Substitutions in a minibinder against the target labelled Insulin Chain A

The target is labelled Insulin Chain A (HORMONE.18A).

Target sequence: MTREEVHKLAEAYFVRIGDGHENGVHRPDRKQPDMERVDRDLRRMINRENKNGGCIICGDTGYYRPIPSDPIDTLEYKTYRKMEDSRVHDIIIKNHMMDMAFENRRREAGYAAQIRDKREAAGAERVPEGGAEFPAGAQLRQ

Starting binder sequence: SDLLELLREAVEAEDEEAVKAAAQMIIEADDANDFDGFGDGDDDEESIEVFQKAAKFLKKVEKKKKKQ

This is the structural model for those sequences.
Amino acid sequence: MTREEVHKLAEAYFVRIGDGHENGVHRPDRKQPDMERVDRDLRRMINRENKNGGCIICGDTGYYRPIPSDPIDTLEYKTYRKMEDSRVHDIIIKNHMMDMAFENRRREAGYAAQIRDKREAAGAERVPEGGAEFPAGAQLRQ
Amino acid sequence: SDLLELLREAVEAEDEEAVKAAAQMIIEADDANDFDGFGDGDDDEESIEVFQKAAKFLKKVEKKKKKQ
């Protein structure tokens, strides 16, 4: 399918998304490559609407707009939100732990450099005058 | 929680009206409830399981009413 055909088919799915779990639109069959592309466009359309005042979720019957007074729709919506909130929480924790690990690596690199600098300074201070300092290193050796 | 267990028991009893009533109580409590630091991940997983069972039960009842 061409890009235009994929987009038009995704729009056809999108406009059928109705109110209530009984009026859902089943997802395109993602096992077929062309239909995976259609599903991707459809998900982008749904996400855009959800960011702009819409409320579309996916239940057993596919994509639909939950009706707040319907107990099935409300239970499915609350389930969706709890799952999404948990995912967001997991991402926040992961990012925090990654930041801590990154900072530890930076501190370890700084510590290693600091240790190396102290060893080099100590080595320089351990140039005893067994052969005397440089004017004395001019120990006049012929 | 107490409300979540009430919903679970209603589903196990296959009592449609009890399930609807318990679900409504939970929804109203959840909407009003402001988690002040007692929330944990275990509550979320348990809630999801019970909500899914309740929704599945109500859908089953809905299908039976349509066949009649």
């Amino acid at each position: 399918m061409t890009r235009e055909e994929v987009h038009k088919l995704a729009e056809a799915y999108f406009v059928r998304i109705g109110d209530g779990h009984e009026n859902g639109v089943h997802r395109p069959d993602r096992k077929q490559p062309d239909m995976e592309r259609v599903d991707r466009d459809l998900r982008r359309m749904i996400n855009r609407e959800n960011k702009n005042g819409g409320c579309i979720i996916c239940g057993d019957t596919g994509y639909y707009r939950p009706i707040p007074s319907d107990p099935i729709d409300t239970l499915e919506y609350k389930t969706y939100r709890k799952m999404e909130d948990s995912r967001v929480h997991d991402i926040i924790i992961k990012n925090h732990m990654m930041d801590m690990a990154f900072e530890n690596r930076r501190r370890e690199a700084g510590y290693a450099a600091q240790i190396r600098d102290k060893r080099e300074a100590a080595g320089a201070e351990r140039v005893p005058e067994g052969g005397a300092e440089f004017p004395a290193g001019a120990q006049l050796r012929q | 929680s107490d409300l979540l267990e009430l919903l679970r028991e209603a589903v196990e009893a296959e009592d449609e009206e009890a399930v609807k009533a318990a679900a409504q109580m939970i929804i109203e409590a959840d909407d009003a409830n402001d988690f002040d630091g007692f929330g944990d991940g275990d509550d979320d997983e348990e809630s999801i399981e019970v909500f899914q069972k309740a929704a599945k039960f109500l859908k089953k009842v809905e299908k039976k009413k349509k066949k009649q």

All structures and binding effects here are model predictions, and experiments might show something different.

Mutant 1. Q24L and K59Y go into the starting binder, our first reference. Gln24 has no steady partner, while Lys59 pairs with target Asp60 and Glu76 and rests against Ile72. For predicted binding, the substitutions are beneficial, and this becomes the reference. Leu24 meets target Ser69 and Pro71, and Tyr59 lies against target His21, Asp60, Thr61, Ile72 and Glu76, hydrogen bonding to the last. Broader packing at either position could explain the gain.

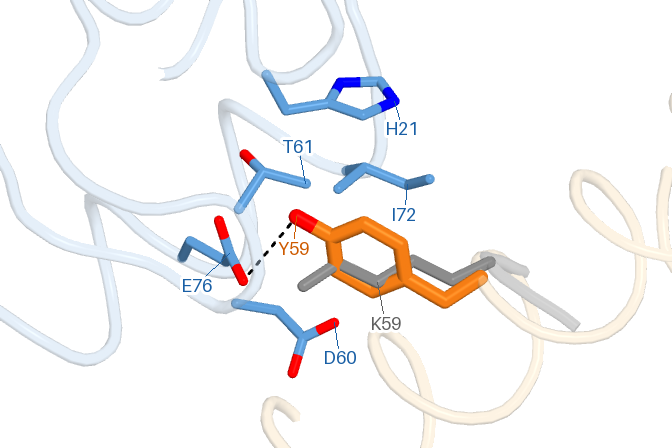
K59Y, with the old side chain gray, the new one orange, and target His21, Asp60, Thr61, Ile72 and Glu76 blue. Only one of the repeated predictions is pictured each time, with dashes for its possible hydrogen bonds; the text follows the consensus of the predictions, so the two can differ.

Mutant 2. E62R replaces a glutamate that hydrogen bonds to target His21 near Glu22, and K65R a lysine with no steady contact. The mutant is modelled as a compromised binder. Arg62 pairs with target Asp70 and touches Ile72, while Arg65 stays free. The binder shifts, losing contacts from its second helix to target Ser69, Pro71 and Leu75, which may outweigh those gained.

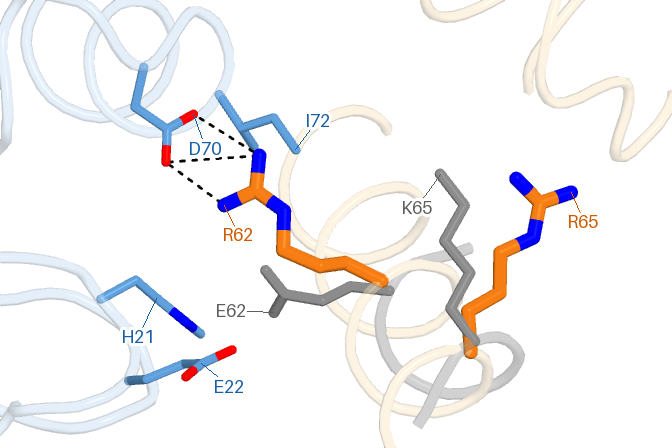
E62R and K65R, with target His21, Glu22, Asp70 and Ile72.

Mutant 3. S47I changes a serine lying against target Lys82, and E62R again removes the partner of target His21. Set against the reference, predicted binding is inferior. Ile47 only grazes target Lys82, and Arg62 again finds target Asp70. Binder Lys20 and Leu24 both let go of target Pro71, a plausible cost.

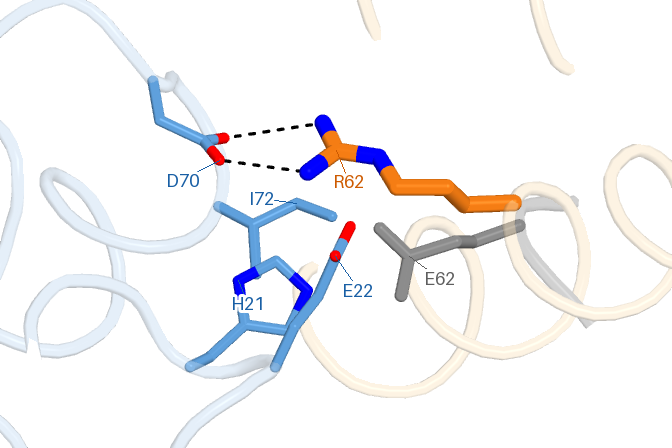
E62R, with target His21, Glu22, Asp70 and Ile72.

Mutant 4. I48T and L58V shrink two side chains on the third helix: Ile48, against target Lys82 and Met83, and Leu58, against target Pro71 and Ile72. For predicted binding, the pair is very harmful. The binder cannot be placed reliably, so lost hydrophobic packing is only an inference.

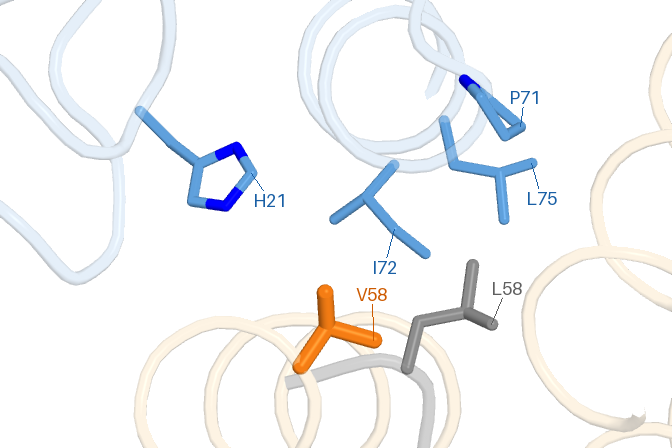
L58V, with target His21, Pro71, Ile72 and Leu75.

Mutant 5. K20L and L58H alter two residues that touch target Pro71, with Leu58 also covering target Ile72. The mutant is predicted to behave as a badly compromised binder. No dependable complex emerges. A polar histidine may suit this nonpolar patch poorly, though the two effects are not separated.

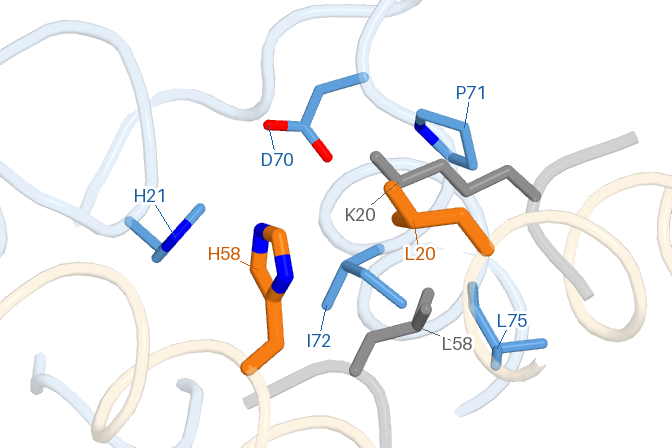
L58H and K20L, with target His21, Asp70, Pro71, Ile72 and Leu75.

Mutant 6. K20M, A23G and F51K come together. Lys20 touches target Pro71, Ala23 touches target Leu75, and Phe51 spans target Leu75, Lys78 and Lys82. Against the reference, computed binding is far inferior, with no trustworthy placement. Trading a ring for a positive charge beside those lysines looks costly, and glycine may also loosen the helix.

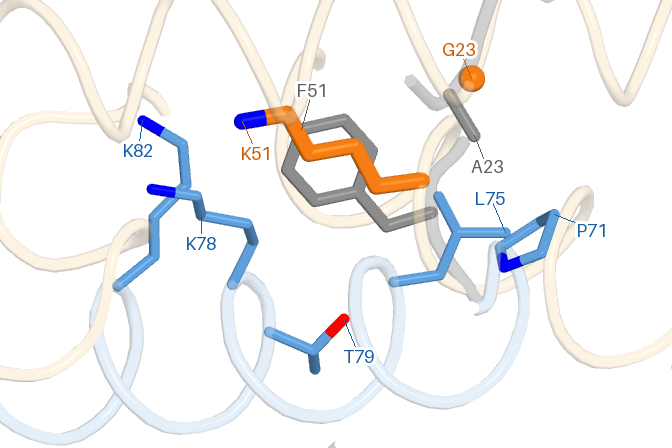
F51K and A23G, laid onto the earlier pose, with target Pro71, Leu75, Lys78, Thr79 and Lys82.

Mutant 7. F38K changes a loop residue without a steady partner, and D44W removes a salt bridge to target Lys82. For predicted binding, the pair is inconsequential and is not kept. Lys38 stays free, while Trp44 lies on target Asp85 and Ser86. Either the bridge matters little or the new packing compensates.

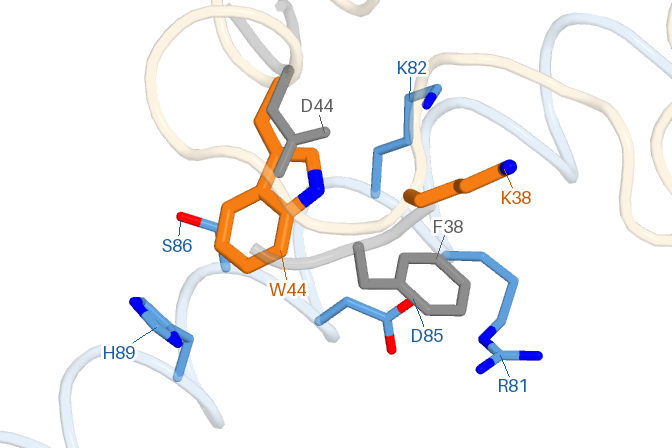
D44W and F38K, with target Arg81, Lys82, Asp85, Ser86 and His89.

Mutant 8. L7Y, D30P and I48M replace a leucine brushing target Leu75, an aspartate paired with target Lys78, and the isoleucine on target Lys82 and Met83. The mutant is modelled as a severely compromised binder, and its position is uncertain. Proline is a natural suspect, since it removes the charge and tends to break helices, but the others may contribute.

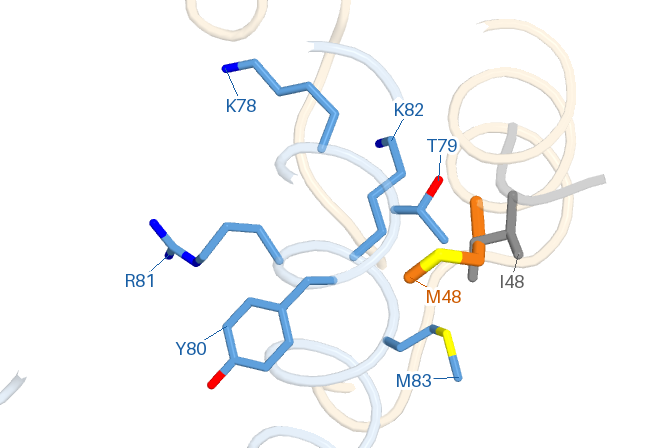
I48M, laid onto the earlier pose, with target Lys78 through Met83.

Mutant 9. L24M and D44E are conservative changes to the leucine on target Ser69 and Pro71 and the aspartate paired with target Lys82. Predicted binding is essentially indistinguishable from the reference, which stays. Both new residues keep the same partners, suggesting room for a little extra length.

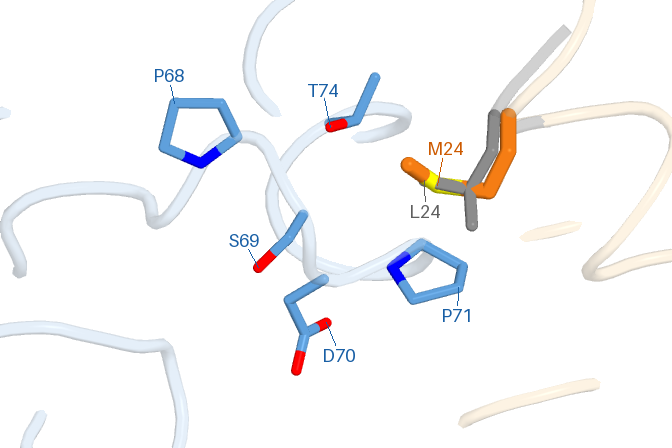
L24M, with target Pro68, Ser69, Asp70, Pro71 and Thr74.

Mutant 10. K20V, D44L and A55F change residues that contact target Pro71, Lys82 and Leu75, respectively. For computed binding, the set is very harmful, leaving no reliable complex to inspect. Phenylalanine may not fit where alanine sat, although the lost salt bridge and valine's weak helix preference could also count.

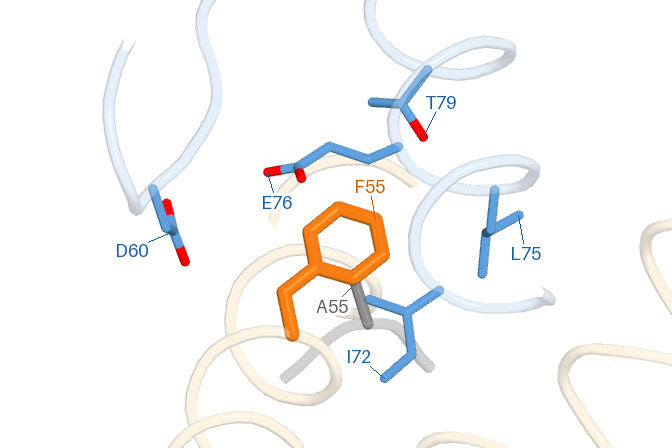
A55F, with target Asp60, Ile72, Leu75, Glu76 and Thr79.

Mutant 11. D36Q, L58Y and K66L replace a free loop aspartate, the leucine on target Pro71 and Ile72, and a lysine just reaching target Glu22. The prediction is a badly compromised binder with no settled orientation. Every mutant that replaces Leu58 has fared this way, suggesting a snug site for leucine, though each carries other substitutions.

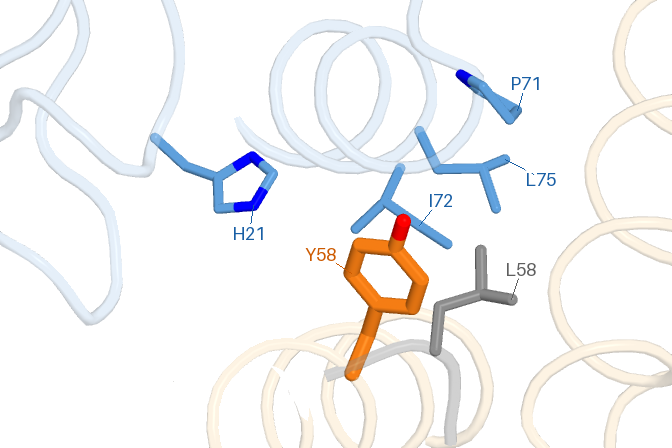
L58Y, with target His21, Pro71, Ile72 and Leu75.

Mutant 12. I27N changes the isoleucine on target Thr74, and Y59F removes the hydroxyl that bonds to target Glu76. Set against the reference, predicted binding is about the same, and neither is kept. Asn27 touches target Thr74 and Lys78, and Phe59 retains target His21, Asp60, Ile72 and Glu76. The ring probably matters more than its hydroxyl.

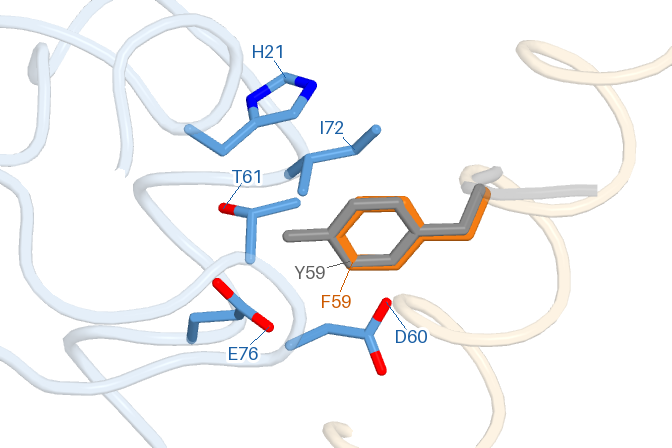
Y59F, with target His21, Asp60, Thr61, Ile72 and Glu76.

Mutant 13. D44E lengthens the acid paired with target Lys82, and Y59E replaces the ring lying among target His21, Asp60, Thr61, Ile72 and Glu76. For predicted binding, this is very harmful, and no credible placement results. Since D44E is tolerated in mutant 9, Glu59 is the likely cause, giving up ring packing and bringing negative charge to an acidic patch.

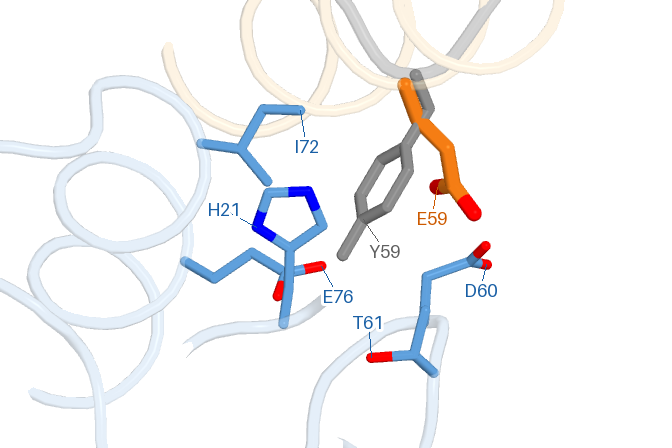
Y59E, laid onto the earlier pose, with target His21, Asp60, Thr61, Ile72 and Glu76.

Mutant 14. K20L, S47I and E62R change residues that contact target Pro71, Lys82 and His21, respectively. The mutant is modelled as an improved binder and becomes the reference. Leu20 rests on target Pro71, Ile47 grazes target Lys82, and Arg62 pairs with target Asp70 while touching Ile72. The binder shifts, bringing its Ile27 onto target Pro71 and its Asp31 to target Lys78. Only K20L distinguishes this from mutant 3, so leucine makes the difference in this background, perhaps by holding the nonpolar proline ring where lysine lets go.

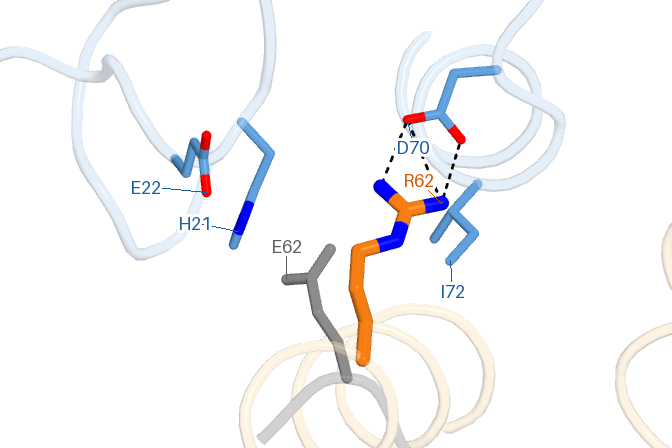
E62R, with target His21, Glu22, Asp70 and Ile72.

Mutant 15. V50T changes a valine with no steady target contact, and K56R a lysine that brushes target Asp60. Against the new reference, computed binding is inferior. Thr50 stays free and Arg56 forms a salt bridge with target Asp60, but binder Tyr59 loses hydrogen bonds to target Tyr64 and the Ile72 backbone. The bridge may unseat the tyrosine, or threonine may weaken the helix.

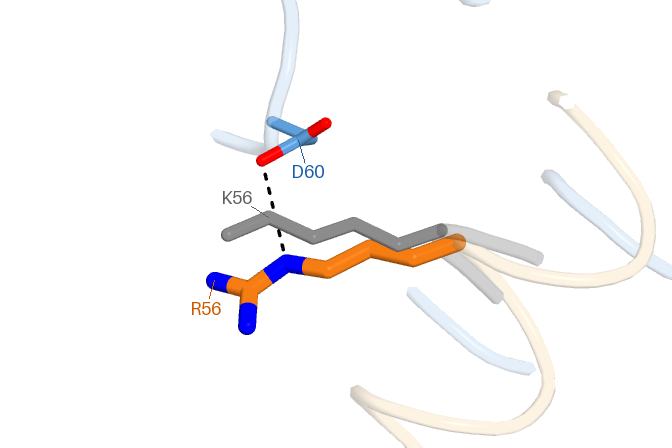
K56R, with target Asp60.

Mutant 16. F51W enlarges the ring now on target Leu75 and Thr79, and R62L removes the arginine contacting target Asp70 and Ile72. For predicted binding, the pair is very harmful. The bound arrangement is unresolved, so crowding by tryptophan and loss of the salt bridge both remain possible reasons.

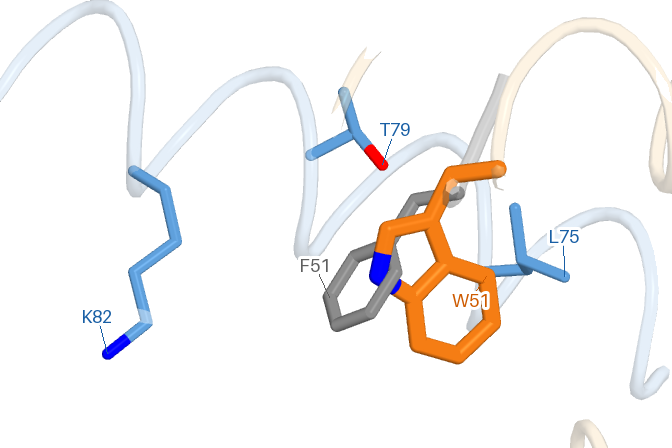
F51W, with target Leu75, Thr79 and Lys82.

Mutant 17. A55T changes the alanine now against target Glu76, and R62L again removes the partner of target Asp70. The mutant is predicted to behave as a severely compromised binder. Thr55 still touches target Glu76 and Leu62 touches target Ile72, but the salt bridge is gone, and binder Leu24 and Ile27 leave target Pro71. Either the missing charge or extra bulk at position 55 could be responsible.

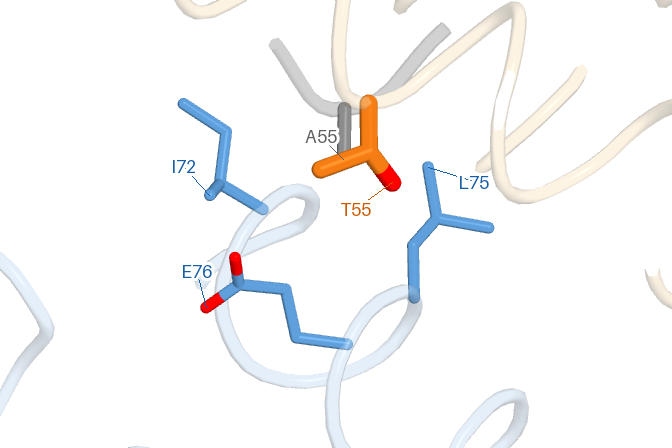
A55T, with target Ile72, Leu75 and Glu76.

Mutant 18. M25Q changes a methionine without a steady partner, and F38N the loop phenylalanine that now touches target Lys82. Set against the reference, predicted binding is superior, and both substitutions are carried forward. Neither new residue holds a target contact, so the contacts do not explain the gain.

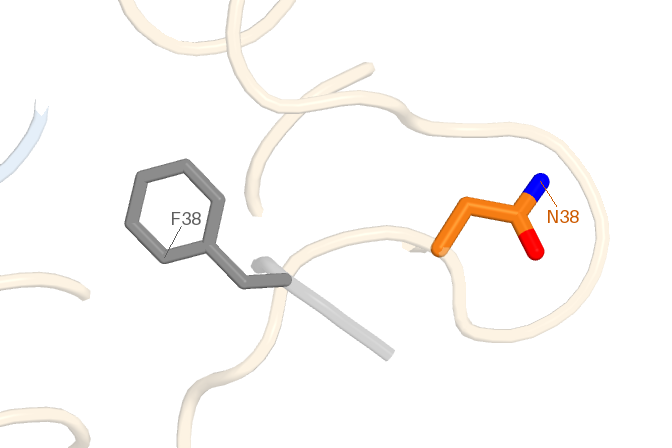
F38N, with the old binder laid onto the new pose and no target residue near enough to draw.

Mutant 19. A21E and K56R change two residues that make no steady target contact in this reference. For predicted binding, the pair is very harmful. Glu21 stays free, and Arg56 pairs with target Asp60. Binder Phe51 and Ala55 lose target Thr79 and Glu76, respectively, and Tyr59 again loses its bond to target Tyr64. The echo of mutant 15 suggests that Arg56 disturbs how the third helix sits, although it is never tested alone.

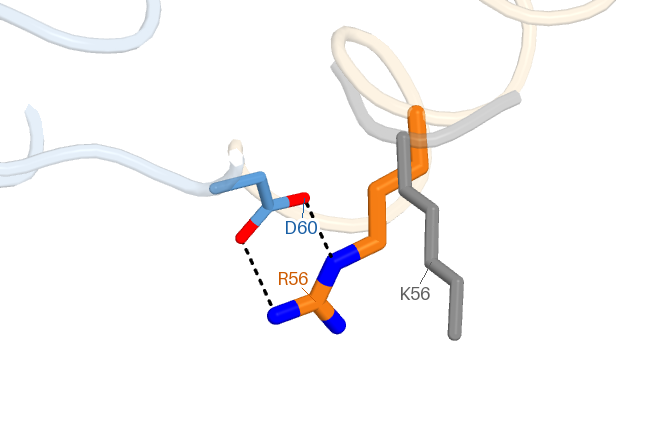
K56R, with target Asp60.

The best design is mutant 18, which is predicted to bind far better than the start and carries K20L, Q24L, M25Q, F38N, S47I, K59Y and E62R.

Final binder sequence: SDLLELLREAVEAEDEEAVLAAALQIIEADDANDFDGNGDGDDDEEIIEVFQKAAKFLYKVRKKKKKQ

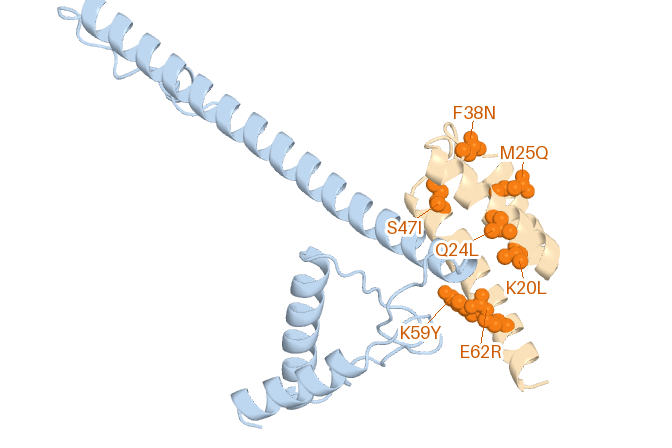
The final complex, with the target pale blue, the binder pale orange, and side chains that differ from the start as orange spheres.

The predictions favor a binder that covers target Pro71, Ile72 and Leu75 with well-fitted nonpolar side chains: leucine at binder positions 20 and 58, leucine or methionine at 24, and phenylalanine at 51. Binder Ile48 extends this packing to target Lys82 and Met83. Position 55 appears to need a small residue, and position 59 an aromatic ring against target His21, Ile72 and Glu76. In the final model, Tyr59 also hydrogen bonds to target Tyr64, Asp73 and the Ile72 backbone.

Around this core, the favored design pairs its Asp30 and Asp31 with target Lys78, its Lys66 with target Glu22, and its Arg62 with target Asp70, though Arg62 accompanies a gain only when Leu20 is present. Binder position 44 is fairly tolerant, and polar amides at 25 and 38 are favored together. With the caution that these changes all came in combinations, the predictions argue against replacing binder Leu58, Phe51 or Ile48, enlarging Ala55, or introducing proline at 30, arginine at 56, an acid at 59 or leucine at 62.